Nanobody substitutions at the surface of DNA-3-methyladenine glycosylase II

A loop tryptophan, with a proline beside it, gave this site on DNA-3-methyladenine glycosylase II from Alcaligenaceae a broad nonpolar surface, bordered by a helix bearing aspartate and histidine.

Target sequence: MSTLGGKLTYWDDAVEHLKANDRILNKLIAKYEGEFFPVSSHEAFTTLARSLISVQSSAARASQTWRDLVRYCGKRPTVQCVSVRTIEQLMEIGIARRKATNLIDLAKHFEAKTVNPEKWSKMSDQEVINDLCQIRGIGSWTAQMFLIFNLHRPNVLPLEDARLLKAVSMHYFGGEPVSRYEIRELADNWEPWQTVATWYMWRSLADGSIE

Starting nanobody: DVQLVESGGGLVQAGGSLRLSCAASGFIPGVFYEYWGRQAPGKGREWVSGITLESGKTAYASSVKGRFTISRDNAKNTLYLQMNNLKPEDTALYYCVKYAFSSSGSVSYNGAVAYWGQGTQVTVSS

A model of the two together, with the target as the first chain:
Amino acid sequence: MSTLGGKLTYWDDAVEHLKANDRILNKLIAKYEGEFFPVSSHEAFTTLARSLISVQSSAARASQTWRDLVRYCGKRPTVQCVSVRTIEQLMEIGIARRKATNLIDLAKHFEAKTVNPEKWSKMSDQEVINDLCQIRGIGSWTAQMFLIFNLHRPNVLPLEDARLLKAVSMHYFGGEPVSRYEIRELADNWEPWQTVATWYMWRSLADGSIE
Amino acid sequence: DVQLVESGGGLVQAGGSLRLSCAASGFIPGVFYEYWGRQAPGKGREWVSGITLESGKTAYASSVKGRFTISRDNAKNTLYLQMNNLKPEDTALYYCVKYAFSSSGSVSYNGAVAYWGQGTQVTVSS
């Protein structure tokens, strides 16, 4: 285990802003005082590869497939290990054809630097999302989760996320259905800290109402 | 190492005006948000006003709305705070903060990095 789990360096600024500009977040922040979204450090290729393997699989099967890939590559799967394999070779260790195709595509994008993590710090959130969506099997929701959980981008608003929609409906609209337009208008007040706001929305549902 | 330098503070009578400036000693790539904060003697830091660079959207603390205006000169890469109708309770050390996307590449555990100024003193006499 790494030394991760500390507070994001922008966390306190985000909390101060959200408290001052949104009555609901002011209450949620007080309710969950002392809690925060912990910093994590994950290698980009590994994270995206795990995501591709996990699609439409149980947690147990995804974990086994990952362990088999680790064993096949030696240590951790690398761009080089995956990019030199055929679809058939990956299928021999139990990876379905679609996933094997997607994994090789991922490795090819990293190898060719058409997806290049070293450029991301100079790119907007949308530009990074566009880069990630070039990879077979990576859609906008998965890209937004990567921005939140891997890159810790501070202003991500995942409008496709059902949990966010549910929380906003419950807290701001009395349980009534909410449109993406309505959330965008509300979330303007959260800028530039929409990620932290989203986390509190998710946190408010974790008491057993979203699973 | 890039430094932020505030200027324009000073002593002013209640009802008066001041214009604060914040300049960086060098280029900071990836800046997406800038704000002014203040700290009165014996009190914690208070966010005053912010501006998002992409949209240009501004926001203000309720205590200063209508009296203070945040703005940028993009050519000079300088952040400003126009403070009008100043009150004794506005007395504080005013500082600017600039947030830029992190440069960590494939492993990032911050997402953004802040650059801080030392501050400029504003004192409003009655």
């Amino acid at each position: 285990m790494s030394t991760l789990g500390g507070k994001l360096t922008y966390w306190d600024d985000a909390v101060e802003h959200l408290k001052a500009n949104d009555r609901i977040l002011n209450k949620l922040i007080a309710k969950y005082e002392g809690e925060f979204f912990p910093v994590s450090s994950h290698e980009a290729f590994t994270t995206l590869a795990r995501s591709l393997i996990s699609v439409q699989s149980s947690a147990a099967r995804a974990s086994q497939t990952w362990r088999d890939l680790v064993r096949y590559c030696g240590k951790r799967p690398t761009v080089q290990c995956v990019s030199v394999r055929t679809i058939e070779q990956l299928m021999e260790i139990g990876i379905a054809r679609r996933k094997a195709t997607n994994l090789i595509d991922l490795a090819k994008h990293f190898e060719a630097k058409t997806v290049n993590p070293e450029k991301w710090s100079k790119m907007s959130d949308q530009e990074v999302i566009n880069d990630l969506c070039q990879i077979r099997g990576i859609g906008s929701w998965t890209a937004q989760m990567f921005l939140i959980f891997n890159l810790h981008r501070p202003n991500v608003l995942p409008l496709e996320d059902a949990r966010l929609l549910k929380a906003v409906s419950m807290h701001y609209f009395g349980g009534e259905p909410v449109s993406r337009y309505e959330i965008r208008e509300l979330a303007d007040n959260w800028e530039p800290w929409q990620t932290v706001a989203t986390w509190y929305m998710w946190r408010s549902l974790a008491d057993g109402s979203i699973e | 190492d890039v430094q932020l330098v505030e200027s324009g503070g000073g002593l002013v009578q209640a009802g008066g005006s001041l214009r604060l400036s914040c300049a960086a000693s060098g280029f900071i790539p990836g800046v997406f948000y800038e704000y002014w904060g203040r700290q009165a003697p014996g009190k914690g830091r208070e966010w005053v006003s912010g501006i998002t660079l992409e949209s240009g959207k501004t926001a203000y603390a309720s205590s200063v709305k209508g009296r203070f205006t945040i703005s940028r000169d993009n050519a000079k890469n300088t952040l400003y705070l126009q403070m009008n109708n100043l009150k004794p309770e506005d007395t504080a050390l005013y500082y600017c903060v600039k947030y830029a996307f992190s440069s960590s590449g494939s492993v990032s555990y911050n997402g953004a990095v802040a650059y801080w100024g030392q501050g400029t003193q504003v004192t409003v006499s009655s």

All structures and binding outcomes here were predictions, with no affinity measurements behind them. Numbering runs sequentially along each chain and follows no antibody scheme.

In the starting model, the nanobody's CDR1 laid Phe32 on target Pro154, Tyr33 on target Pro192 and Trp193, and Tyr35 on target Asp13. From CDR3, Tyr99 lay against target Tyr10, Asp13 and Trp193. Each design substituted nanobody residues in the best design so far and was compared with it.

1. Tyr33→Phe + Tyr99→Gly + Phe101→Trp gave a predicted loss, with no reliable pose. Glycine removed Tyr99's ring and its hydrogen bond to target Asp13, Tyr33 lost its hydroxyl, and a larger ring replaced Phe101 against target Arg153. Any of these could have contributed.

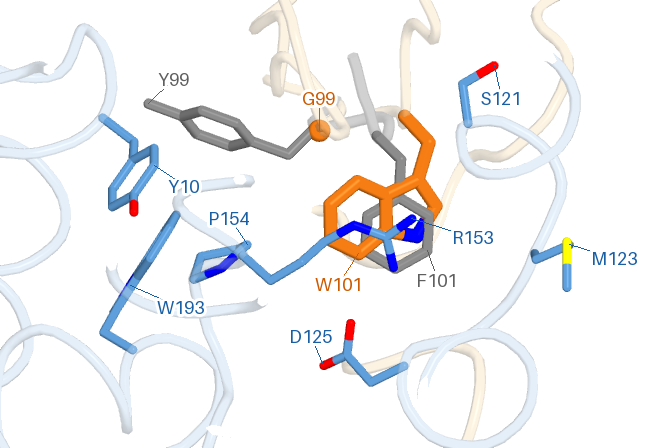
Phe101→Trp and Tyr99→Gly overlaid on the earlier pose, with old side chains gray, new ones orange, and target residues, including Tyr10, Arg153 and Trp193, blue. Dashes in these pictures mark polar contacts in a single prediction; some don't hold up in repeat predictions, and the text doesn't count them.

2. Thr52→Ser + Ser55→Val + Ser102→Ala was predicted to diminish binding. The CDR2 pair had only grazed the target's Glu191–Pro192 stretch, and Ser102 in CDR3 had brushed target Ser121. Such light contacts did not explain the result.

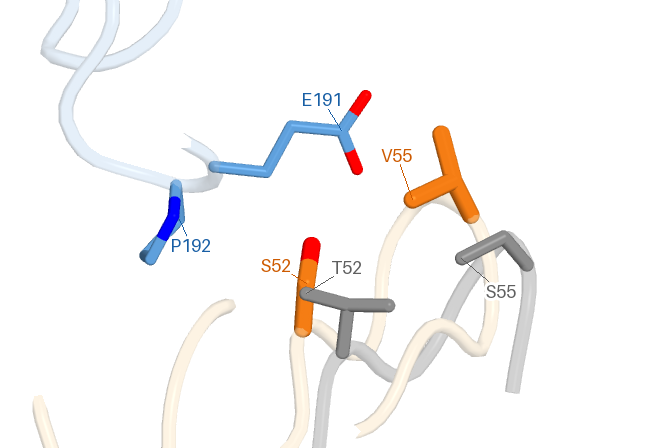
Thr52→Ser and Ser55→Val beside target Glu191 and Pro192.

3. Asn110→Gly probably made the nanobody less likely to bind, by the model. This CDR3 asparagine had rested on target Thr9. Glycine removed that side chain and may have loosened the loop, but its placement was uncertain.

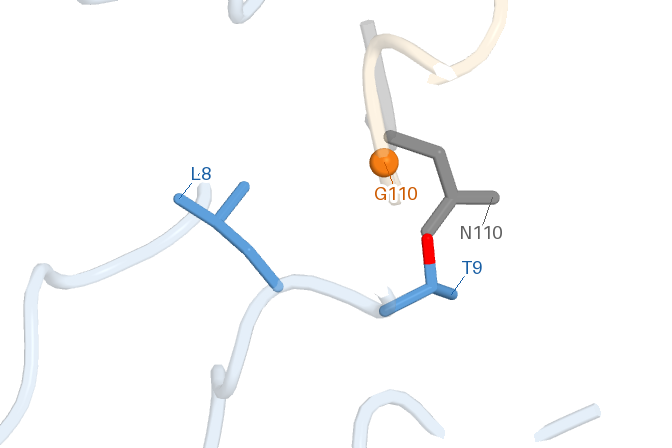
Asn110→Gly near target Leu8 and Thr9.

4. Phe32→Val + Tyr33→Met + Ser103→Met was predicted to destabilize the complex, and no clear pose emerged. Aromatic rings stack well on proline and tryptophan, so losing two from target Pro154, Pro192 and Trp193 was a plausible cause, though not isolated. Ser103 had merely skimmed target Ser121.

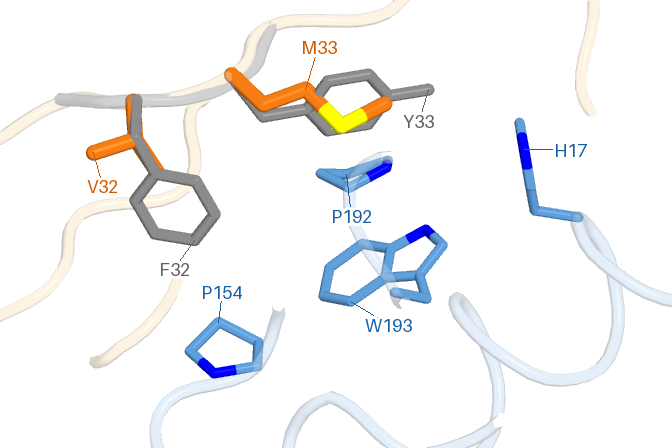
Tyr33→Met and Phe32→Val overlaid near target His17, Pro154, Pro192 and Trp193.

5. Lys57→Arg + Ser103→Gly + Asn110→Asp brought a predicted loss. Lys57 in CDR2 had hydrogen-bonded to the backbone of target Asp188, while Ser103 had lain near target Ser121 and Asn110 against target Thr9. Without a dependable pose, the bulkier cation, added flexibility and new negative charge all remained suspects.

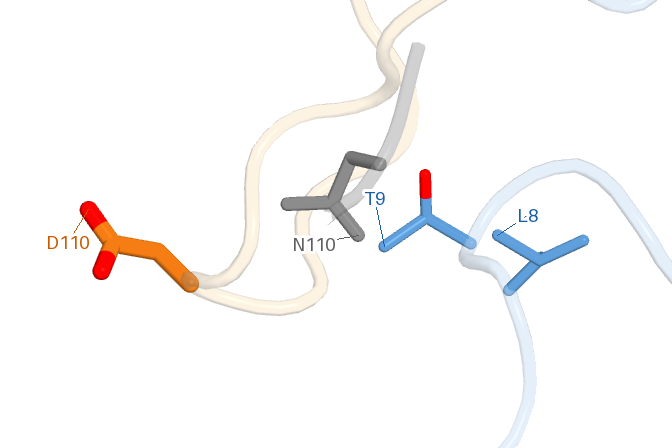
Asn110→Asp overlaid beside target Leu8 and Thr9.

6. Gly111→Ala was predicted to diminish binding. This CDR3 glycine had lain lightly along the target from Leu151 to Pro154. The variant could not be placed confidently, perhaps because even a methyl group crowded that stretch or disfavored the loop's conformation.

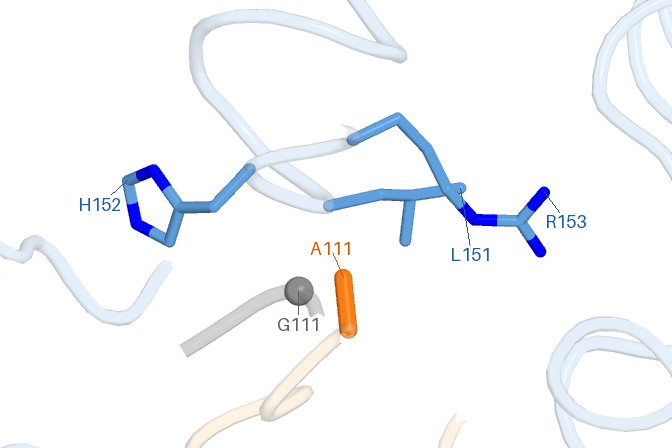
Gly111→Ala alongside target Leu151, His152 and Arg153.

7. With Tyr33→Asn, the model judged the nanobody less likely to bind and left its pose unresolved. The tyrosine had covered target Pro192 and Trp193, and a short polar amide presumably could not replace that ring surface.

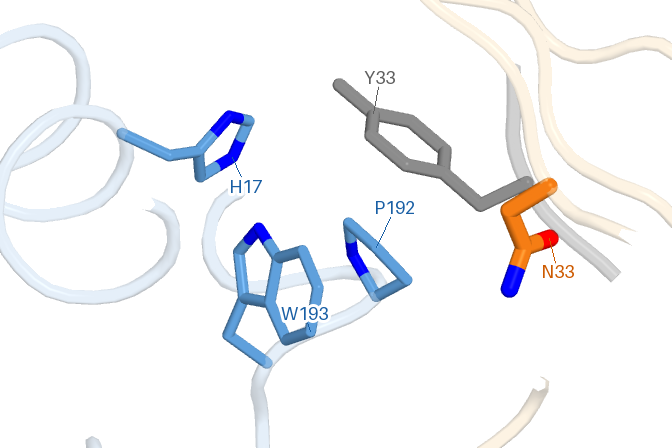
Tyr33→Asn overlaid near target His17, Pro192 and Trp193.

8. Tyr33→His + Tyr99→Met + Phe101→Gly was a predicted loss, with no settled pose. Both tyrosines touching target Trp193 were replaced, along with the ring on target Arg153. Methionine also lacked a hydroxyl for target Asp13, though the individual costs could not be separated.

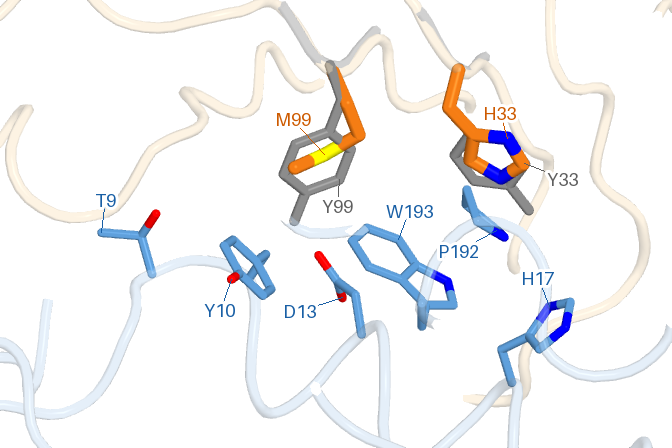
Tyr99→Met and Tyr33→His among target Tyr10, Asp13, His17 and Trp193.

9. Tyr99→Lys + Phe101→Leu + Ser103→Asn was predicted to destabilize the complex. Lysine could in principle pair with target Asp13, but no trustworthy pose supported that. Losing the rings against target Tyr10, Trp193 and Arg153 may have mattered more than altering the faint contact with target Ser121.

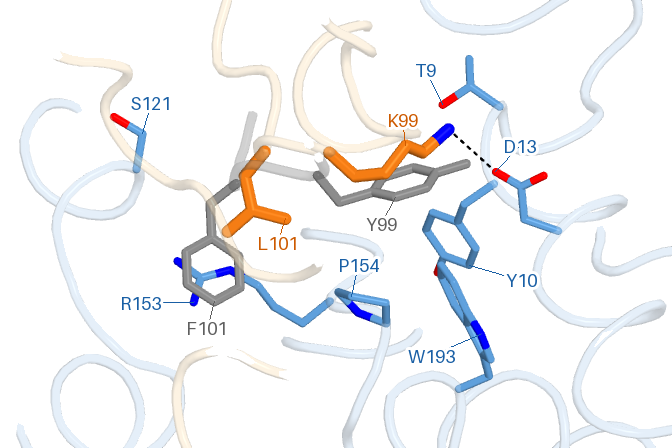
Tyr99→Lys and Phe101→Leu with target Tyr10, Asp13, Arg153 and Trp193.

10. Val113→Glu produced a predicted loss, leaving the starting nanobody the best design so far. This CDR3 valine had made no persistent target contact and the variant's pose was uncertain, so the contacts offered no explanation.

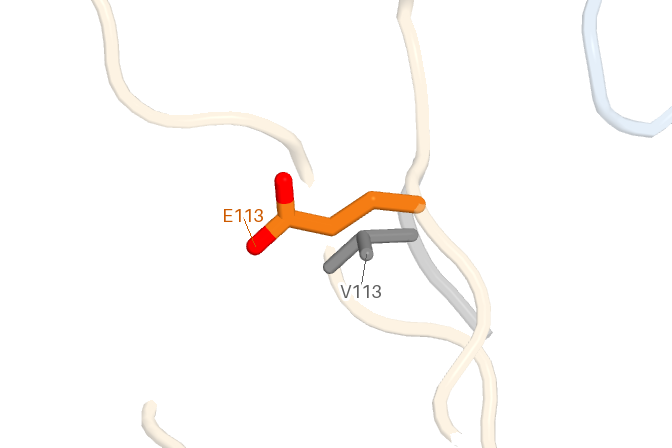
Val113→Glu, with no target residue close enough to draw.

11. Tyr35→Ile gave a large predicted gain and became the best design so far. Isoleucine still touched target Asp13 but gave up the tyrosine's hydrogen bond to it. Nearby, nanobody Phe32 reached target Trp193, and Tyr33 gained packing and a hydrogen bond with target His17. The smaller side chain may have let CDR1 settle closer, outweighing the lost packing of nanobody Lys57 and Phe101 on target Asp188 and Arg153, respectively.

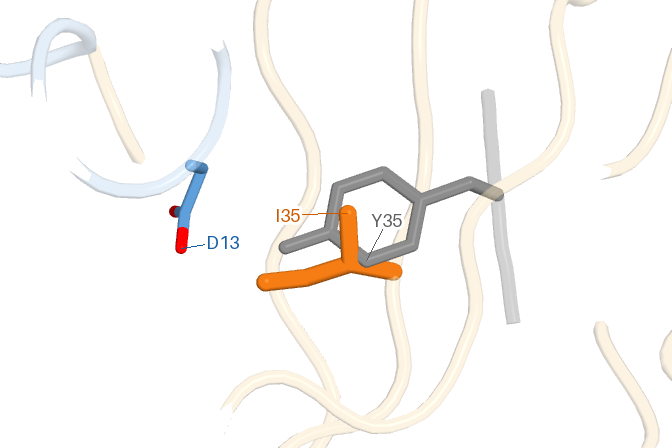
Tyr35→Ile beside target Asp13.

12. Phe32→Asn + Gly105→Arg + Gly111→Asn was predicted to diminish binding. Asn32 lost the ring's contacts with target Pro154, Pro192 and Trp193, Arg105 found no steady partner, and Asn111 only brushed target Leu151 and His152. The pose shifted, bringing nanobody Phe101 onto target Pro192 and Trp193 and nanobody Arg45 into a salt bridge with target Asp13, apparently without making up the difference.

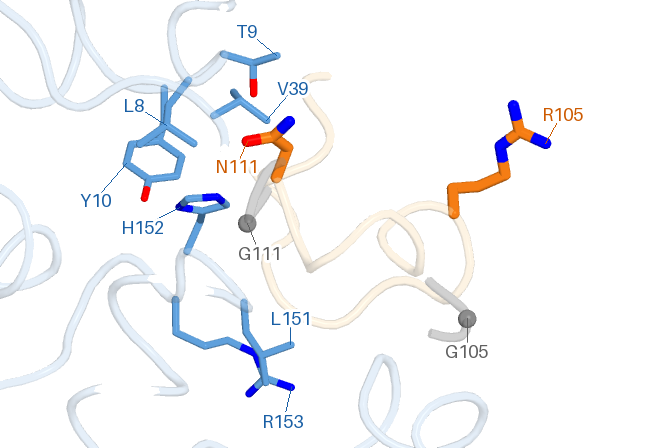
Gly111→Asn and Gly105→Arg with target Tyr10, Leu151, His152 and Arg153.

13. Thr52→Trp + Tyr109→Phe + Asn110→Gln caused a large predicted loss. In the best design so far, Thr52 lay on target Pro192, Tyr109 contacted target Leu4, Val39 and Ser41, and Asn110 hydrogen-bonded to target Ser2. Tryptophan's bulk or glutamine's extra length might have spoiled the fit, but the pose was too uncertain to tell.

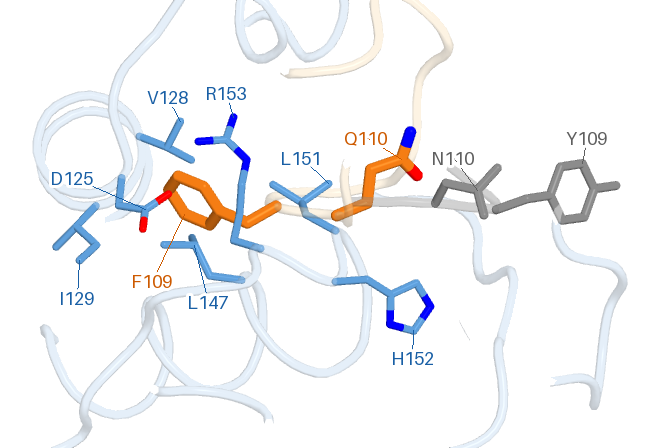
Tyr109→Phe and Asn110→Gln overlaid on the earlier pose, with target Leu147, Leu151, His152 and Arg153.

14. Ser104→Asp + Tyr109→Ser + Asn110→Gln was far less likely to bind, by the model, and had no clear placement. It removed the ring on target Leu4 and Val39, lengthened the amide that had reached target Ser2, and introduced a possibly repulsive charge near target Glu118.

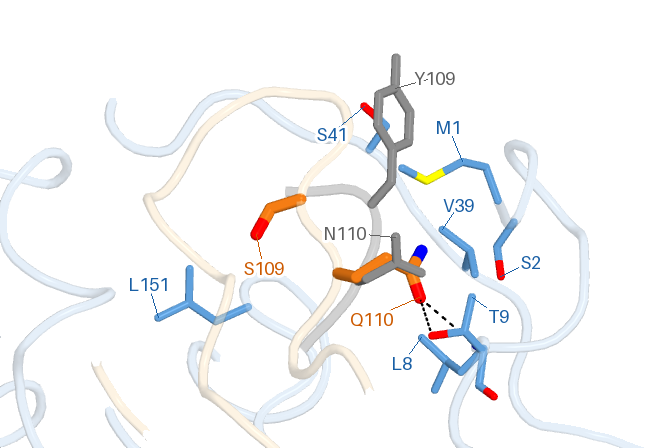
Asn110→Gln and Tyr109→Ser near target Ser2, Thr9, Val39 and Ser41.

15. Thr52→Asp + Ser104→Gly + Tyr109→Gly was predicted to destabilize the complex greatly. A carboxylate would be a poor partner for target Pro192, where threonine had sat. The two glycines, one replacing the ring on target Val39, may also have loosened CDR3. No reliable pose distinguished these possibilities.

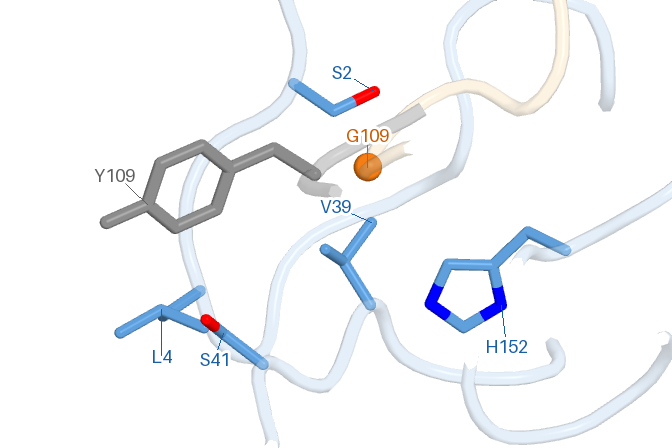
Tyr109→Gly overlaid near target Leu4, Val39 and Ser41.

16. Phe101→Val led to a large predicted loss and an unresolved pose. The ring had by then been resting on target Pro154. Valine may have been too short to reach the target, or its branching may have distorted CDR3.

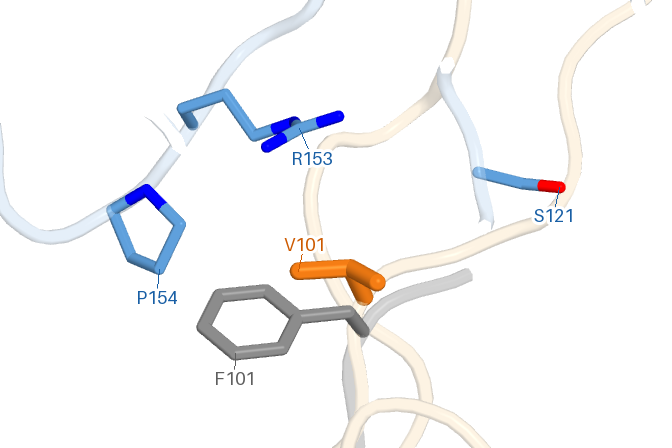
Phe101→Val near target Ser121, Arg153 and Pro154.

17. Phe101→Lys + Ser106→Gly + Ser108→Gly was predicted to boost binding and was carried forward. Lys101 left target Pro154 and grazed target Met123 and Ser124, so a ring was dispensable in this setting. Neither glycine held a target contact, although Ser108 had skimmed target Asn150 to His152. Nanobody Ser103 gained a backbone hydrogen bond to target Ser121, while Tyr109 came off target Ser41. Together, the substitutions may have let CDR3 rearrange favorably.

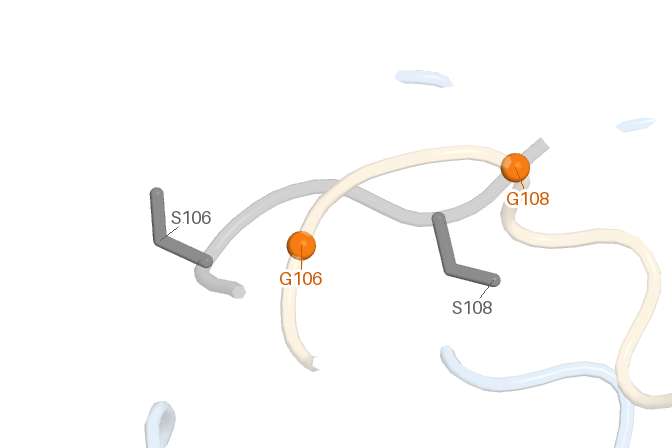
Ser108→Gly and Ser106→Gly, with the old nanobody laid onto the new pose and no target residue close enough to draw.

18. Pro29→Glu + Ser55→Ile + Tyr109→Gly yielded a predicted gain and was kept. Position 29 still made no steady contact, while Ile55 newly brushed target Glu191. Tyr109 had retained only light contacts, including target Val39 and His152, and glycine's were similarly light, so the ring perhaps had little left to contribute. Nanobody Lys57 gained a hydrogen bond to target Asn189, and the Gly105 backbone gained one to target Arg153. These may have outweighed some lost packing on target His17 and Thr9, but no single substitution could be credited.

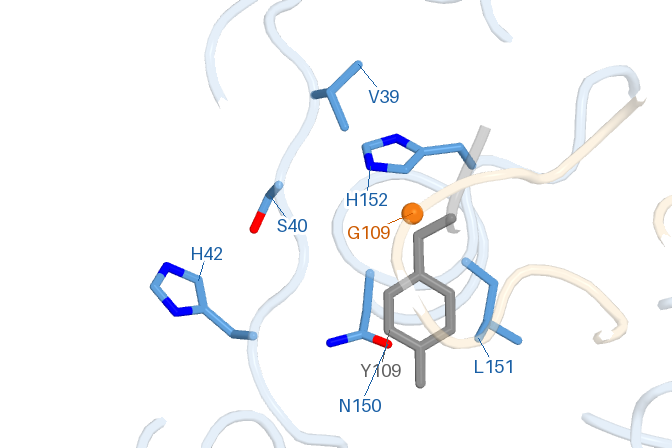
Tyr109→Gly near target Val39, Ser40, Asn150 and His152.

Design 18 was the best overall, a large predicted gain over the start. It carried Pro29→Glu + Tyr35→Ile + Ser55→Ile + Phe101→Lys + Ser106→Gly + Ser108→Gly + Tyr109→Gly.

Final sequence: DVQLVESGGGLVQAGGSLRLSCAASGFIEGVFYEIWGRQAPGKGREWVSGITLEIGKTAYASSVKGRFTISRDNAKNTLYLQMNNLKPEDTALYYCVKYAKSSSGGVGGNGAVAYWGQGTQVTVSS

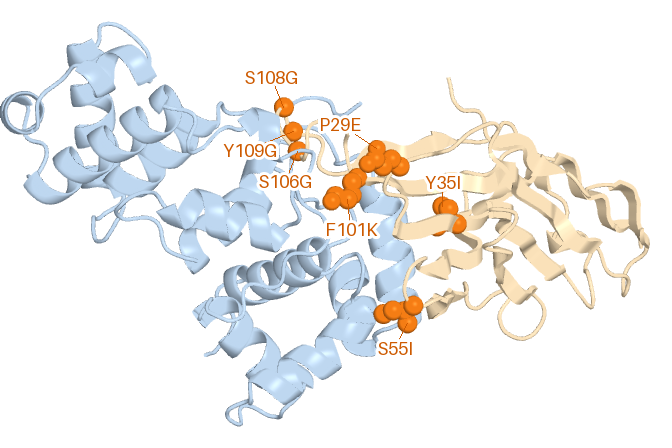
The whole final complex, with the target pale blue, the nanobody pale orange and side chains that differ from the start as orange spheres.

The predictions favored an aromatic cluster around target Trp193: nanobody Phe32 against the target's prolines, Tyr33 hydrogen-bonded to target His17, and Tyr99 hydrogen-bonded to target Asp13. Beside it, nanobody position 35 did much better as a smaller, aliphatic isoleucine, while framework Trp47, never varied, covered the target helix from Asp13 to Ala20.

Around that core, the favored design used Lys57 to hydrogen-bond with target Asp188 and Asn189, Asn110 to reach target Ser2, and nonpolar Val107 to lie on target Trp120. Its glycine-rich CDR3 offered backbone hydrogen bonds from Gly105, Gly111 and Ala112 to target Arg153, Leu151 and Thr9, respectively, although the added glycines were favored only in particular combinations. In the nanobody, the predictions argued against asparagine at 33, valine at 101, alanine at 111, glutamate at 113, probably glycine at 110, and combinations that stripped the rings from positions 32, 33 or 99.